# Building a minibinder along a strand of a SixA phosphatase

A tryptophan projects from a helix of the target, right beside a largely hydrophobic β-strand. The target is a SixA phosphatase family protein from an unclassified Nocardioides, and the binder is a 64-residue miniprotein. Every structure and binding change here is computed by a model that rates predicted interfaces; nothing is measured.

Target sequence: MPKRTLVLMRHAKSDWSGDEPDLRRPIAKRGTLQASEAGQWLESHLPGLDFVVTSPAKRARSTWKTAGAQFSGKPIVDTDERIYTMEHGDLLAVLRGIDDDISSALMVGHNPGLDELVAQLTGEHVDMVTS

Starting binder: DLEELLERFPSIIFLMKSDGRPRYILNRISPDRYSVDVYDENGNFLMRETFDGIDALREFLRRR

Co-folded model of the target and the binder:
Amino acid sequence: MPKRTLVLMRHAKSDWSGDEPDLRRPIAKRGTLQASEAGQWLESHLPGLDFVVTSPAKRARSTWKTAGAQFSGKPIVDTDERIYTMEHGDLLAVLRGIDDDISSALMVGHNPGLDELVAQLTGEHVDMVTS
Amino acid sequence: DLEELLERFPSIIFLMKSDGRPRYILNRISPDRYSVDVYDENGNFLMRETFDGIDALREFLRRR
Repeated sequence: MPKRTLVLMRHAKSDWSGDEPDLRRPIAKRGTLQASEAGQWLESHLPGLDFVVTSPAKRARSTWKTAGAQFSGKPIVDTDERIYTMEHGDLLAVLRGIDDDISSALMVGHNPGLDELVAQLTGEHVDMVTS
Repeated sequence: DLEELLERFPSIIFLMKSDGRPRYILNRISPDRYSVDVYDENGNFLMRETFDGIDALREFLRRR
């Protein structure tokens, strides 16, 4: 059986030039390129991906839409508002809720929520996106 | 809990979008053995480390 794999991915670079509400902020042109590269990576390394969960934010949904265009598989795709709100570090709860029948999953989320998830998992803050 | 998550998903990948390469790849190799692959901001491989027990893995990640 293929190895069960979880991918945690930040949404692609956002376009801050407009006046849209945050929930509707789109990804930038460079962000589209990033998402396509991520999709190519998924096709090469995780062809067995069978579940995707994103925040309801346009930038997260668009990240998967763009990445998914590069991916030949047909995973179940869902949204979960807890990924957007991030109010109580509930990302671990989202991950725990993934159906046991899912073999590999992708979560498309936001910082600082993803950084907080890593800190929760290790018992202390870990800076995953800065160097 | 990280141990619980790695029992469910023995491979956890933090994907850097700018170059399509992961930042970290965590693996549960066997019940008490774990590994981490670490990459820099530009996607270059930095190191691989293995650990006996979940507490050693947590300590390594905490120092990062």

The binder's first strand pairs with the target's through backbone hydrogen bonds and reaches that tryptophan, Trp41. The binder's helices lie near target Leu95, Leu121 and Thr122. Each step makes substitutions in the reference, the best binder so far.

## The paired strands

Step 1. Binder Leu2 rests against target Leu121, and Phe14 against target Leu8 and Val118. What do L2D and F14Y do?

Result: Predicted affinity decreases sharply. Tyr14 adds a hydrogen bond to target Asp115, but binder Glu4 loses its salt bridge to target Arg96. Both substitutions bring polar groups to hydrophobic surfaces, probably shedding water at a cost.

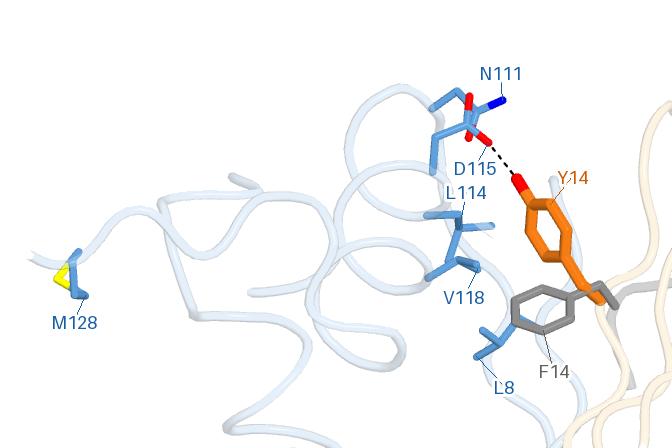
F14Y near target Leu8, Asp115 and Val118, with the old side chain gray, the new one orange and target residues blue. Only one of the repeated predictions is pictured each time, with dashes for its possible hydrogen bonds; the text goes by what most predictions agree on, which may be fewer bonds.

Step 2. Binder Ser11 and Ile13 pair with the target strand, and Ile13 also touches target Thr5, Val7 and Trp41. Arg23 has no stable partner, while Arg58 grazes target Leu121 and Thr122. How do S11D, I13T, R23F and R58W fare?

Result: The design is far less likely to bind, by the model, which cannot place it reliably. A smaller, more polar residue at 13 may undermine the strand's packing.

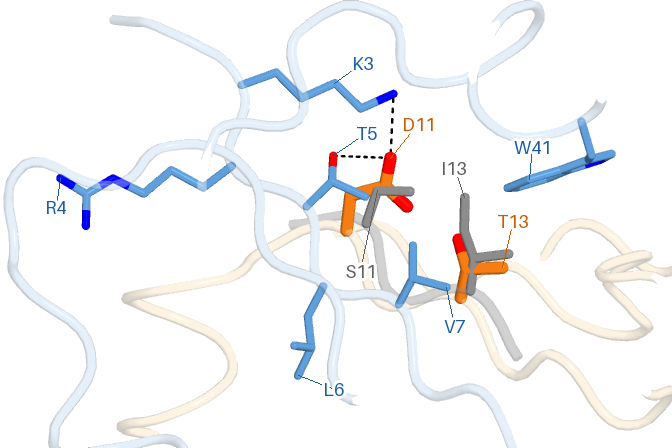
I13T and S11D beside target Thr5, Val7 and Trp41.

Step 3. Binder Ser11 also touches target Lys3 and Thr5, and Ser18 brushes target Gln34. What follows from S11E and S18G?

Result: The pair is predicted to improve binding and becomes the reference. Glu11 keeps the pairing and adds a hydrogen bond to target Thr5, while Gly18 stays peripheral. A longer, acidic side chain plausibly suits the neighbourhood of target Lys3.

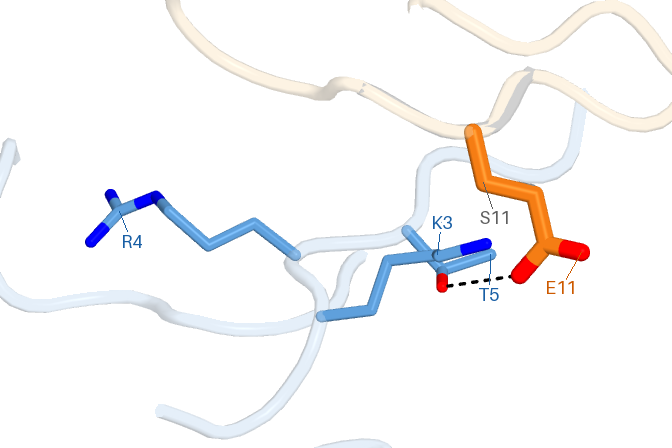
S11E beside target Lys3, Arg4 and Thr5.

## The binder's first helix

Step 4. Binder Arg8 forms a salt bridge with target Asp100 and bonds to the backbone of target Ile98, though it lies near the like-charged target Arg4. Glu11 bonds to target Thr5. What about R8W with E11N?

Result: Predicted affinity decreases. Trp8 settles against target Leu95 and Arg96 without the salt bridge, and Asn11 keeps the Thr5 bond but leaves target Lys3. Either loss could contribute.

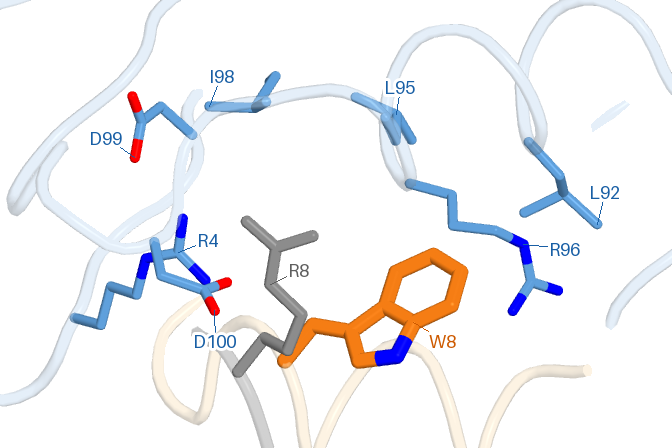
R8W near target Leu95, Arg96 and Asp100.

Step 5. Besides Arg8 at target Asp100, binder Phe14 covers target Leu8 and Val118, and Met16 makes a backbone bond to target Arg10. Where do R8Q, F14I and M16G lead?

Result: Predicted affinity is about unchanged, so the reference stays. Gln8 bonds to the backbone of target Leu95, Ile14 retains Val118, and Gly16 loses contact. The salt bridge appears dispensable, at least in this combination.

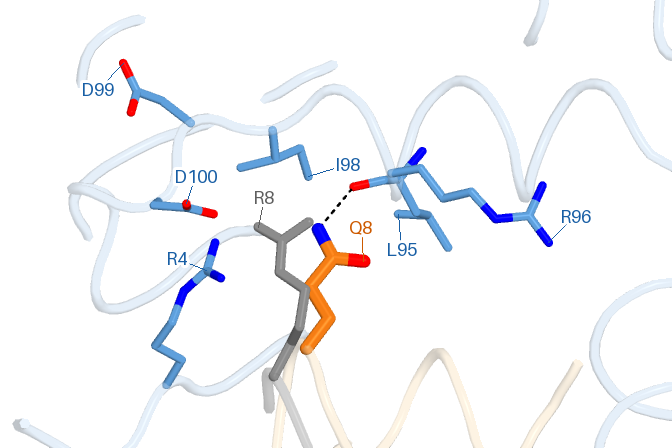
R8Q near target Leu95, Ile98 and Asp100.

## The strand facing Trp41

Step 6. Binder Leu15 lies on target Val7 and Met9. Asp1 skims target Leu92, Arg96 and Leu121, while Val36 and Tyr39 have no lasting contact. What comes of D1S, L15F, V36A and Y39F?

Result: This design is more likely to bind, by the model, and all four substitutions carry forward. Phe15 extends to target Ala38, Trp41 and Leu42, while the others gain no contacts. Filling this hydrophobic pocket is the likeliest explanation, although it is not tested alone.

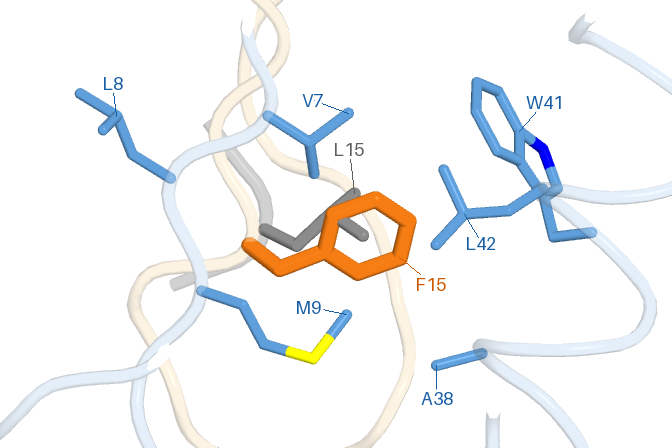
L15F among target Val7, Met9, Ala38, Trp41 and Leu42.

Step 7. Binder Phe15 occupies that pocket, Ser1 brushes target Arg96 and Leu121, and Gly18 skirts the target loop around Ala12. How do S1D, F15I and G18S compare?

Result: They are predicted to impair binding. Ser18 meets target Ala12, but Ile15 falls short of target Ala38 and Leu42, presumably leaving the pocket underfilled.

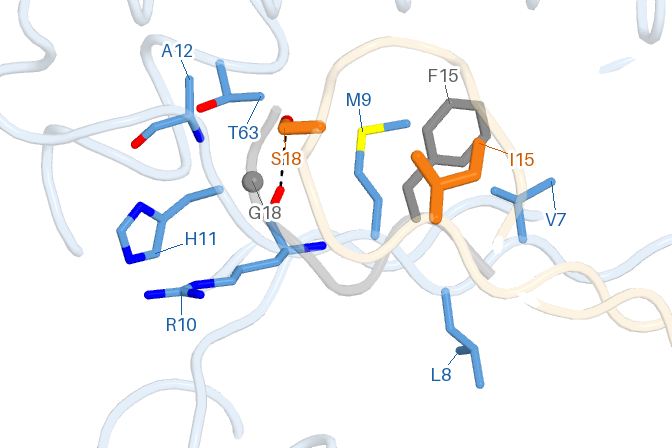
F15I and G18S near target Val7, Met9 and Ala12.

Step 8. Binder Arg8 bridges to target Asp100, Glu11 bonds to target Thr5 and His45, and Ile13 touches target Val7 and Trp41. What happens with R8E, E11G and I13Q?

Result: Predicted affinity decreases steeply, and no trustworthy complex emerges. Glutamate could repel target Asp100, glycine could loosen the strand, and glutamine is again polar at position 13.

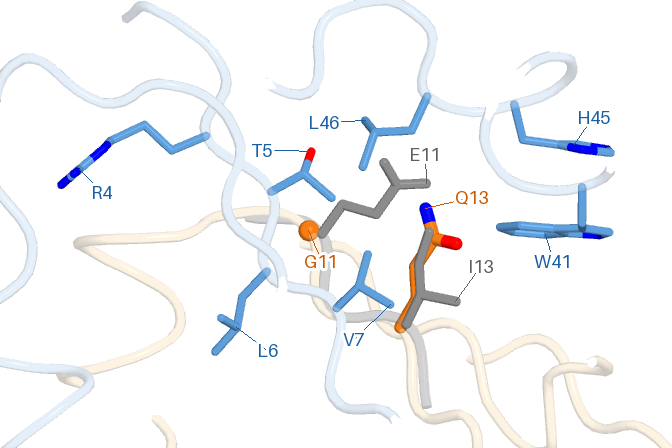
I13Q and E11G near target Thr5, Val7, Trp41 and His45.

Step 9. Binder Leu2 touches target Leu121, and Phe15 reaches as far as target Leu42. What is the effect of L2K and F15W?

Result: The model rates binding less likely, despite a new salt bridge from binder Arg21 to target Glu37. Lys2 shifts to target Gln120, and Trp15 loses target Leu42 and a backbone bond to target Arg10. The larger ring may strain the pairing.

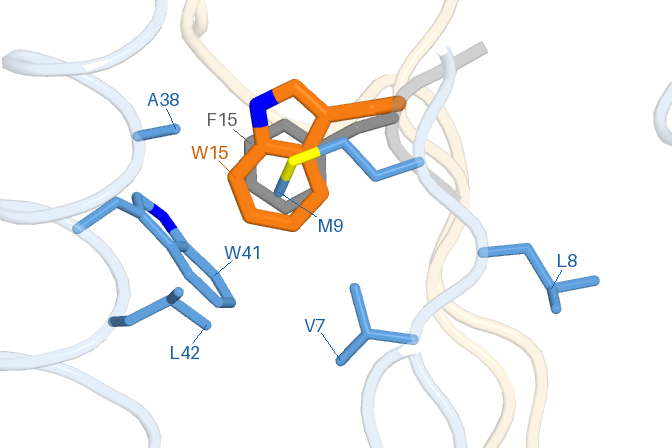
F15W among target Met9, Ala38, Trp41 and Leu42.

## The rim near Leu114 and Thr122

Step 10. Binder Arg21 only grazes target Glu37, as Arg62 does target Thr122 and Gly123. Do R21K and R62N matter?

Result: Predicted affinity holds roughly steady, and the reference is kept. Lys21 stays marginal, while Asn62 hydrogen-bonds to target Thr122. Bonds at the rim may merely replace bonds to water.

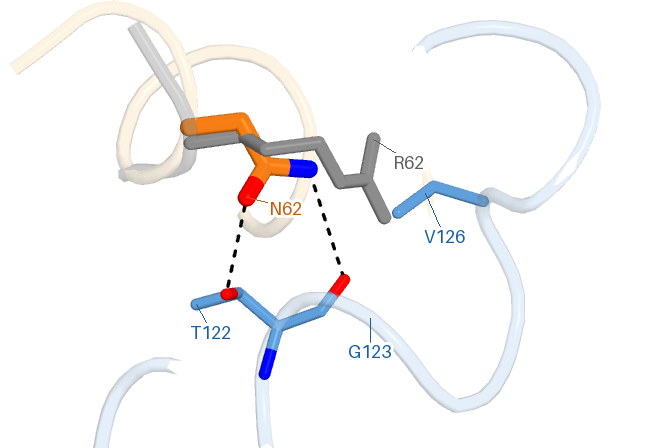
R62N beside target Thr122, Gly123 and Val126.

Step 11. Binder Leu2 touches target Leu121, Met16 lies against target Leu114, and Arg62 hovers near target Thr122. What do L2Y, M16L and R62Y bring?

Result: The trio is predicted to diminish binding. Tyr2 touches target Gln120 and Leu121, but Leu16 and Tyr62 find no consistent partner. Branched leucine may lack methionine's reach.

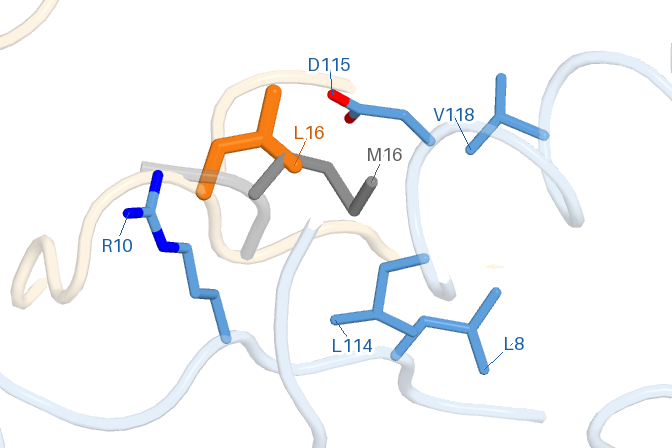
M16L near target Arg10, Leu114 and Val118.

## The strand and its surroundings

Step 12. Binder Ile12 sits on target Leu6 and Leu8, and Gly18 lightly touches the target loop from Arg10 to Lys13. What about I12P and G18A?

Result: Predicted affinity decreases greatly. Ala18 meets target Arg10 and Ala12, but Pro12 hardly reaches target Leu6, and binder Glu11 loses its pairing with target Arg4. Proline, with its constrained backbone and no amide hydrogen, probably distorts the strand.

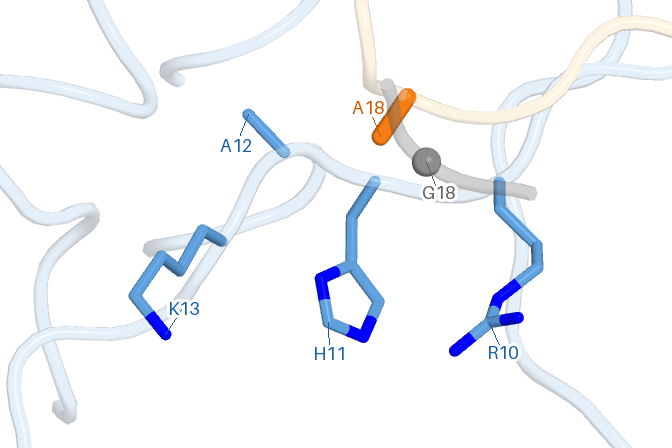
G18A beside target Arg10, His11, Ala12 and Lys13.

Step 13. Binder Ser1 skims target Leu121, Phe15 fills its pocket, Met16 touches target Leu114, and Leu61 touches target Thr122. How do S1I, F15Y, M16W and L61Y fare?

Result: The design is much less likely to bind, by the model. Ile1 and Tyr61 gain hydrophobic contacts, Tyr15 keeps phenylalanine's, and Trp16 leaves target Leu114. The contacts explain little of so large a drop; a buried hydroxyl at 15 is one possibility.

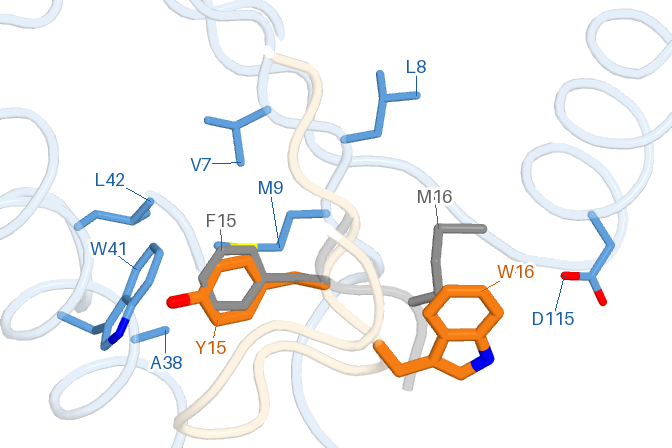
F15Y and M16W near target Met9, Trp41, Leu42 and Asp115.

Step 14. Binder Phe15 and Pro22 both touch target Trp41, Met16 meets target Leu114, and Asp19 brushes target Gln34 and Glu37. What follows from F15L, M16S, D19N and P22F?

Result: These substitutions are predicted to impair binding. Leu15 packs only against target Met9, Ser16 and Phe22 lose contact, and Asn19 just grazes target Arg10. Uncovering Trp41 probably contributes.

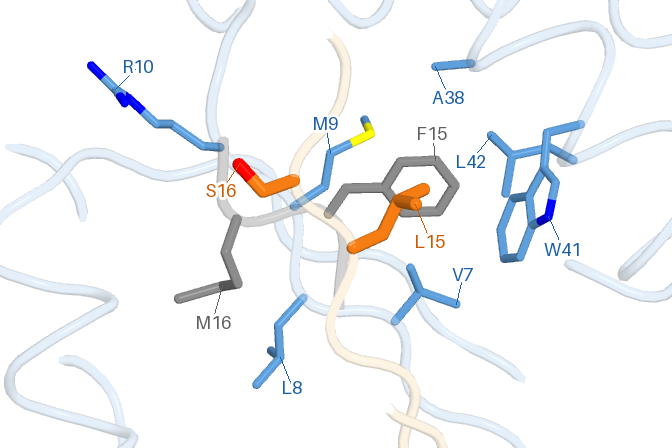
F15L and M16S near target Met9, Arg10 and Trp41.

Step 15. Binder Leu2 touches target Leu121, Phe14 target Leu8 and Val118, and Ile25 target Trp41, while Arg62 skims target Thr122. Where do L2F, F14H, I25R and R62A lead?

Result: Predicted affinity decreases markedly. Phe2 and His14 keep the same partners and Ala62 stays marginal, but Arg25 leaves Trp41. Polar groups at 14 and 25 likely suit these hydrophobic surfaces poorly.

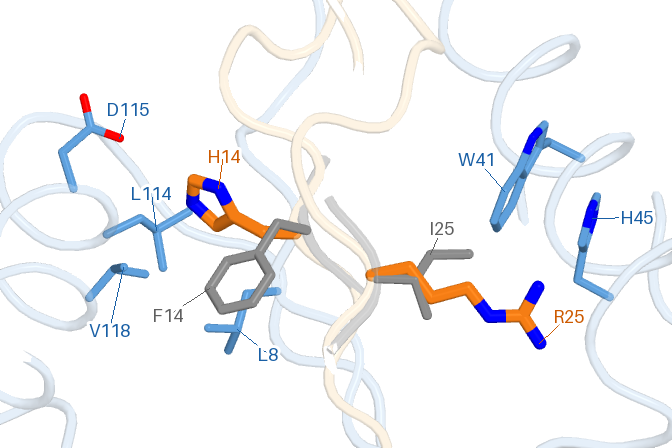
F14H and I25R near target Leu8, Trp41, His45 and Val118.

Step 16. Binder Glu4 grazes target Arg96, Glu49 has no regular partner, and Arg62 brushes target Thr122 and Gly123. What do E4R, E49R and R62M do?

Result: Together they are predicted to boost binding, giving a new reference. Met62 lies against target Thr122 and Val126, while neither new arginine holds a contact. Added hydrophobic packing is a plausible cause, though the charge changes may also count.

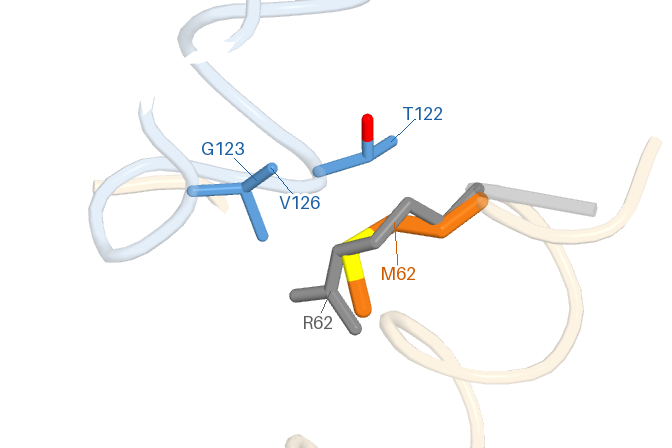
R62M beside target Thr122, Gly123 and Val126.

## The whole interface

The best design combines steps 3, 6 and 16, and its predicted binding is far better than that of the start, with a confidently modelled interface.

Final binder: SLERLLERFPEIIFFMKGDGRPRYILNRISPDRYSADVFDENGNFLMRRTFDGIDALREFLMRR

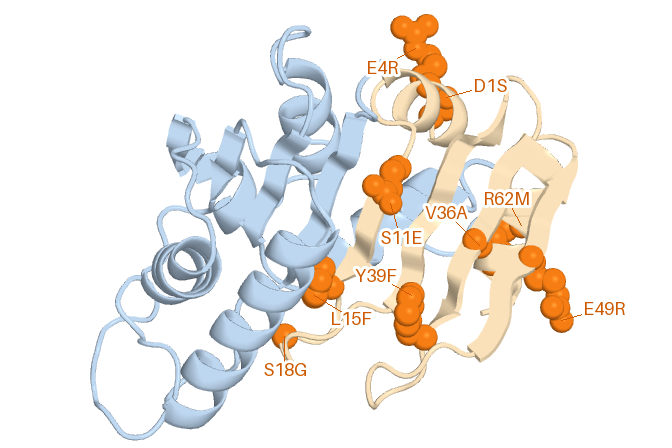
The final complex, with the target pale blue, the binder pale orange and side chains that differ from the start as orange spheres.

What does this target want? Since substitutions always come in groups, preferences at single positions are inferences. The predictions favor an unbroken strand at binder positions 11 to 15, paired with target Arg4 to Arg10. That strand does best with glutamate at 11, isoleucine at 12 and 13, a nonpolar residue at 14, and phenylalanine at 15 in the pocket of target Ala38, Trp41 and Leu42.

Around the strand, they favor leucine at binder positions 2 and 5 against target Leu121, Pro22 and Ile25 against target Trp41, and methionine at 16 and 62 against target Leu114 and Val126, respectively. Binder position 8 accepts arginine or glutamine.

The predictions weigh against proline or glycine within the strand, polar side chains at 13, 14 or 25, and smaller, bulkier or hydroxyl-bearing replacements for Phe15. Extra polar contacts at the rim do not appear to repay lost hydrophobic packing.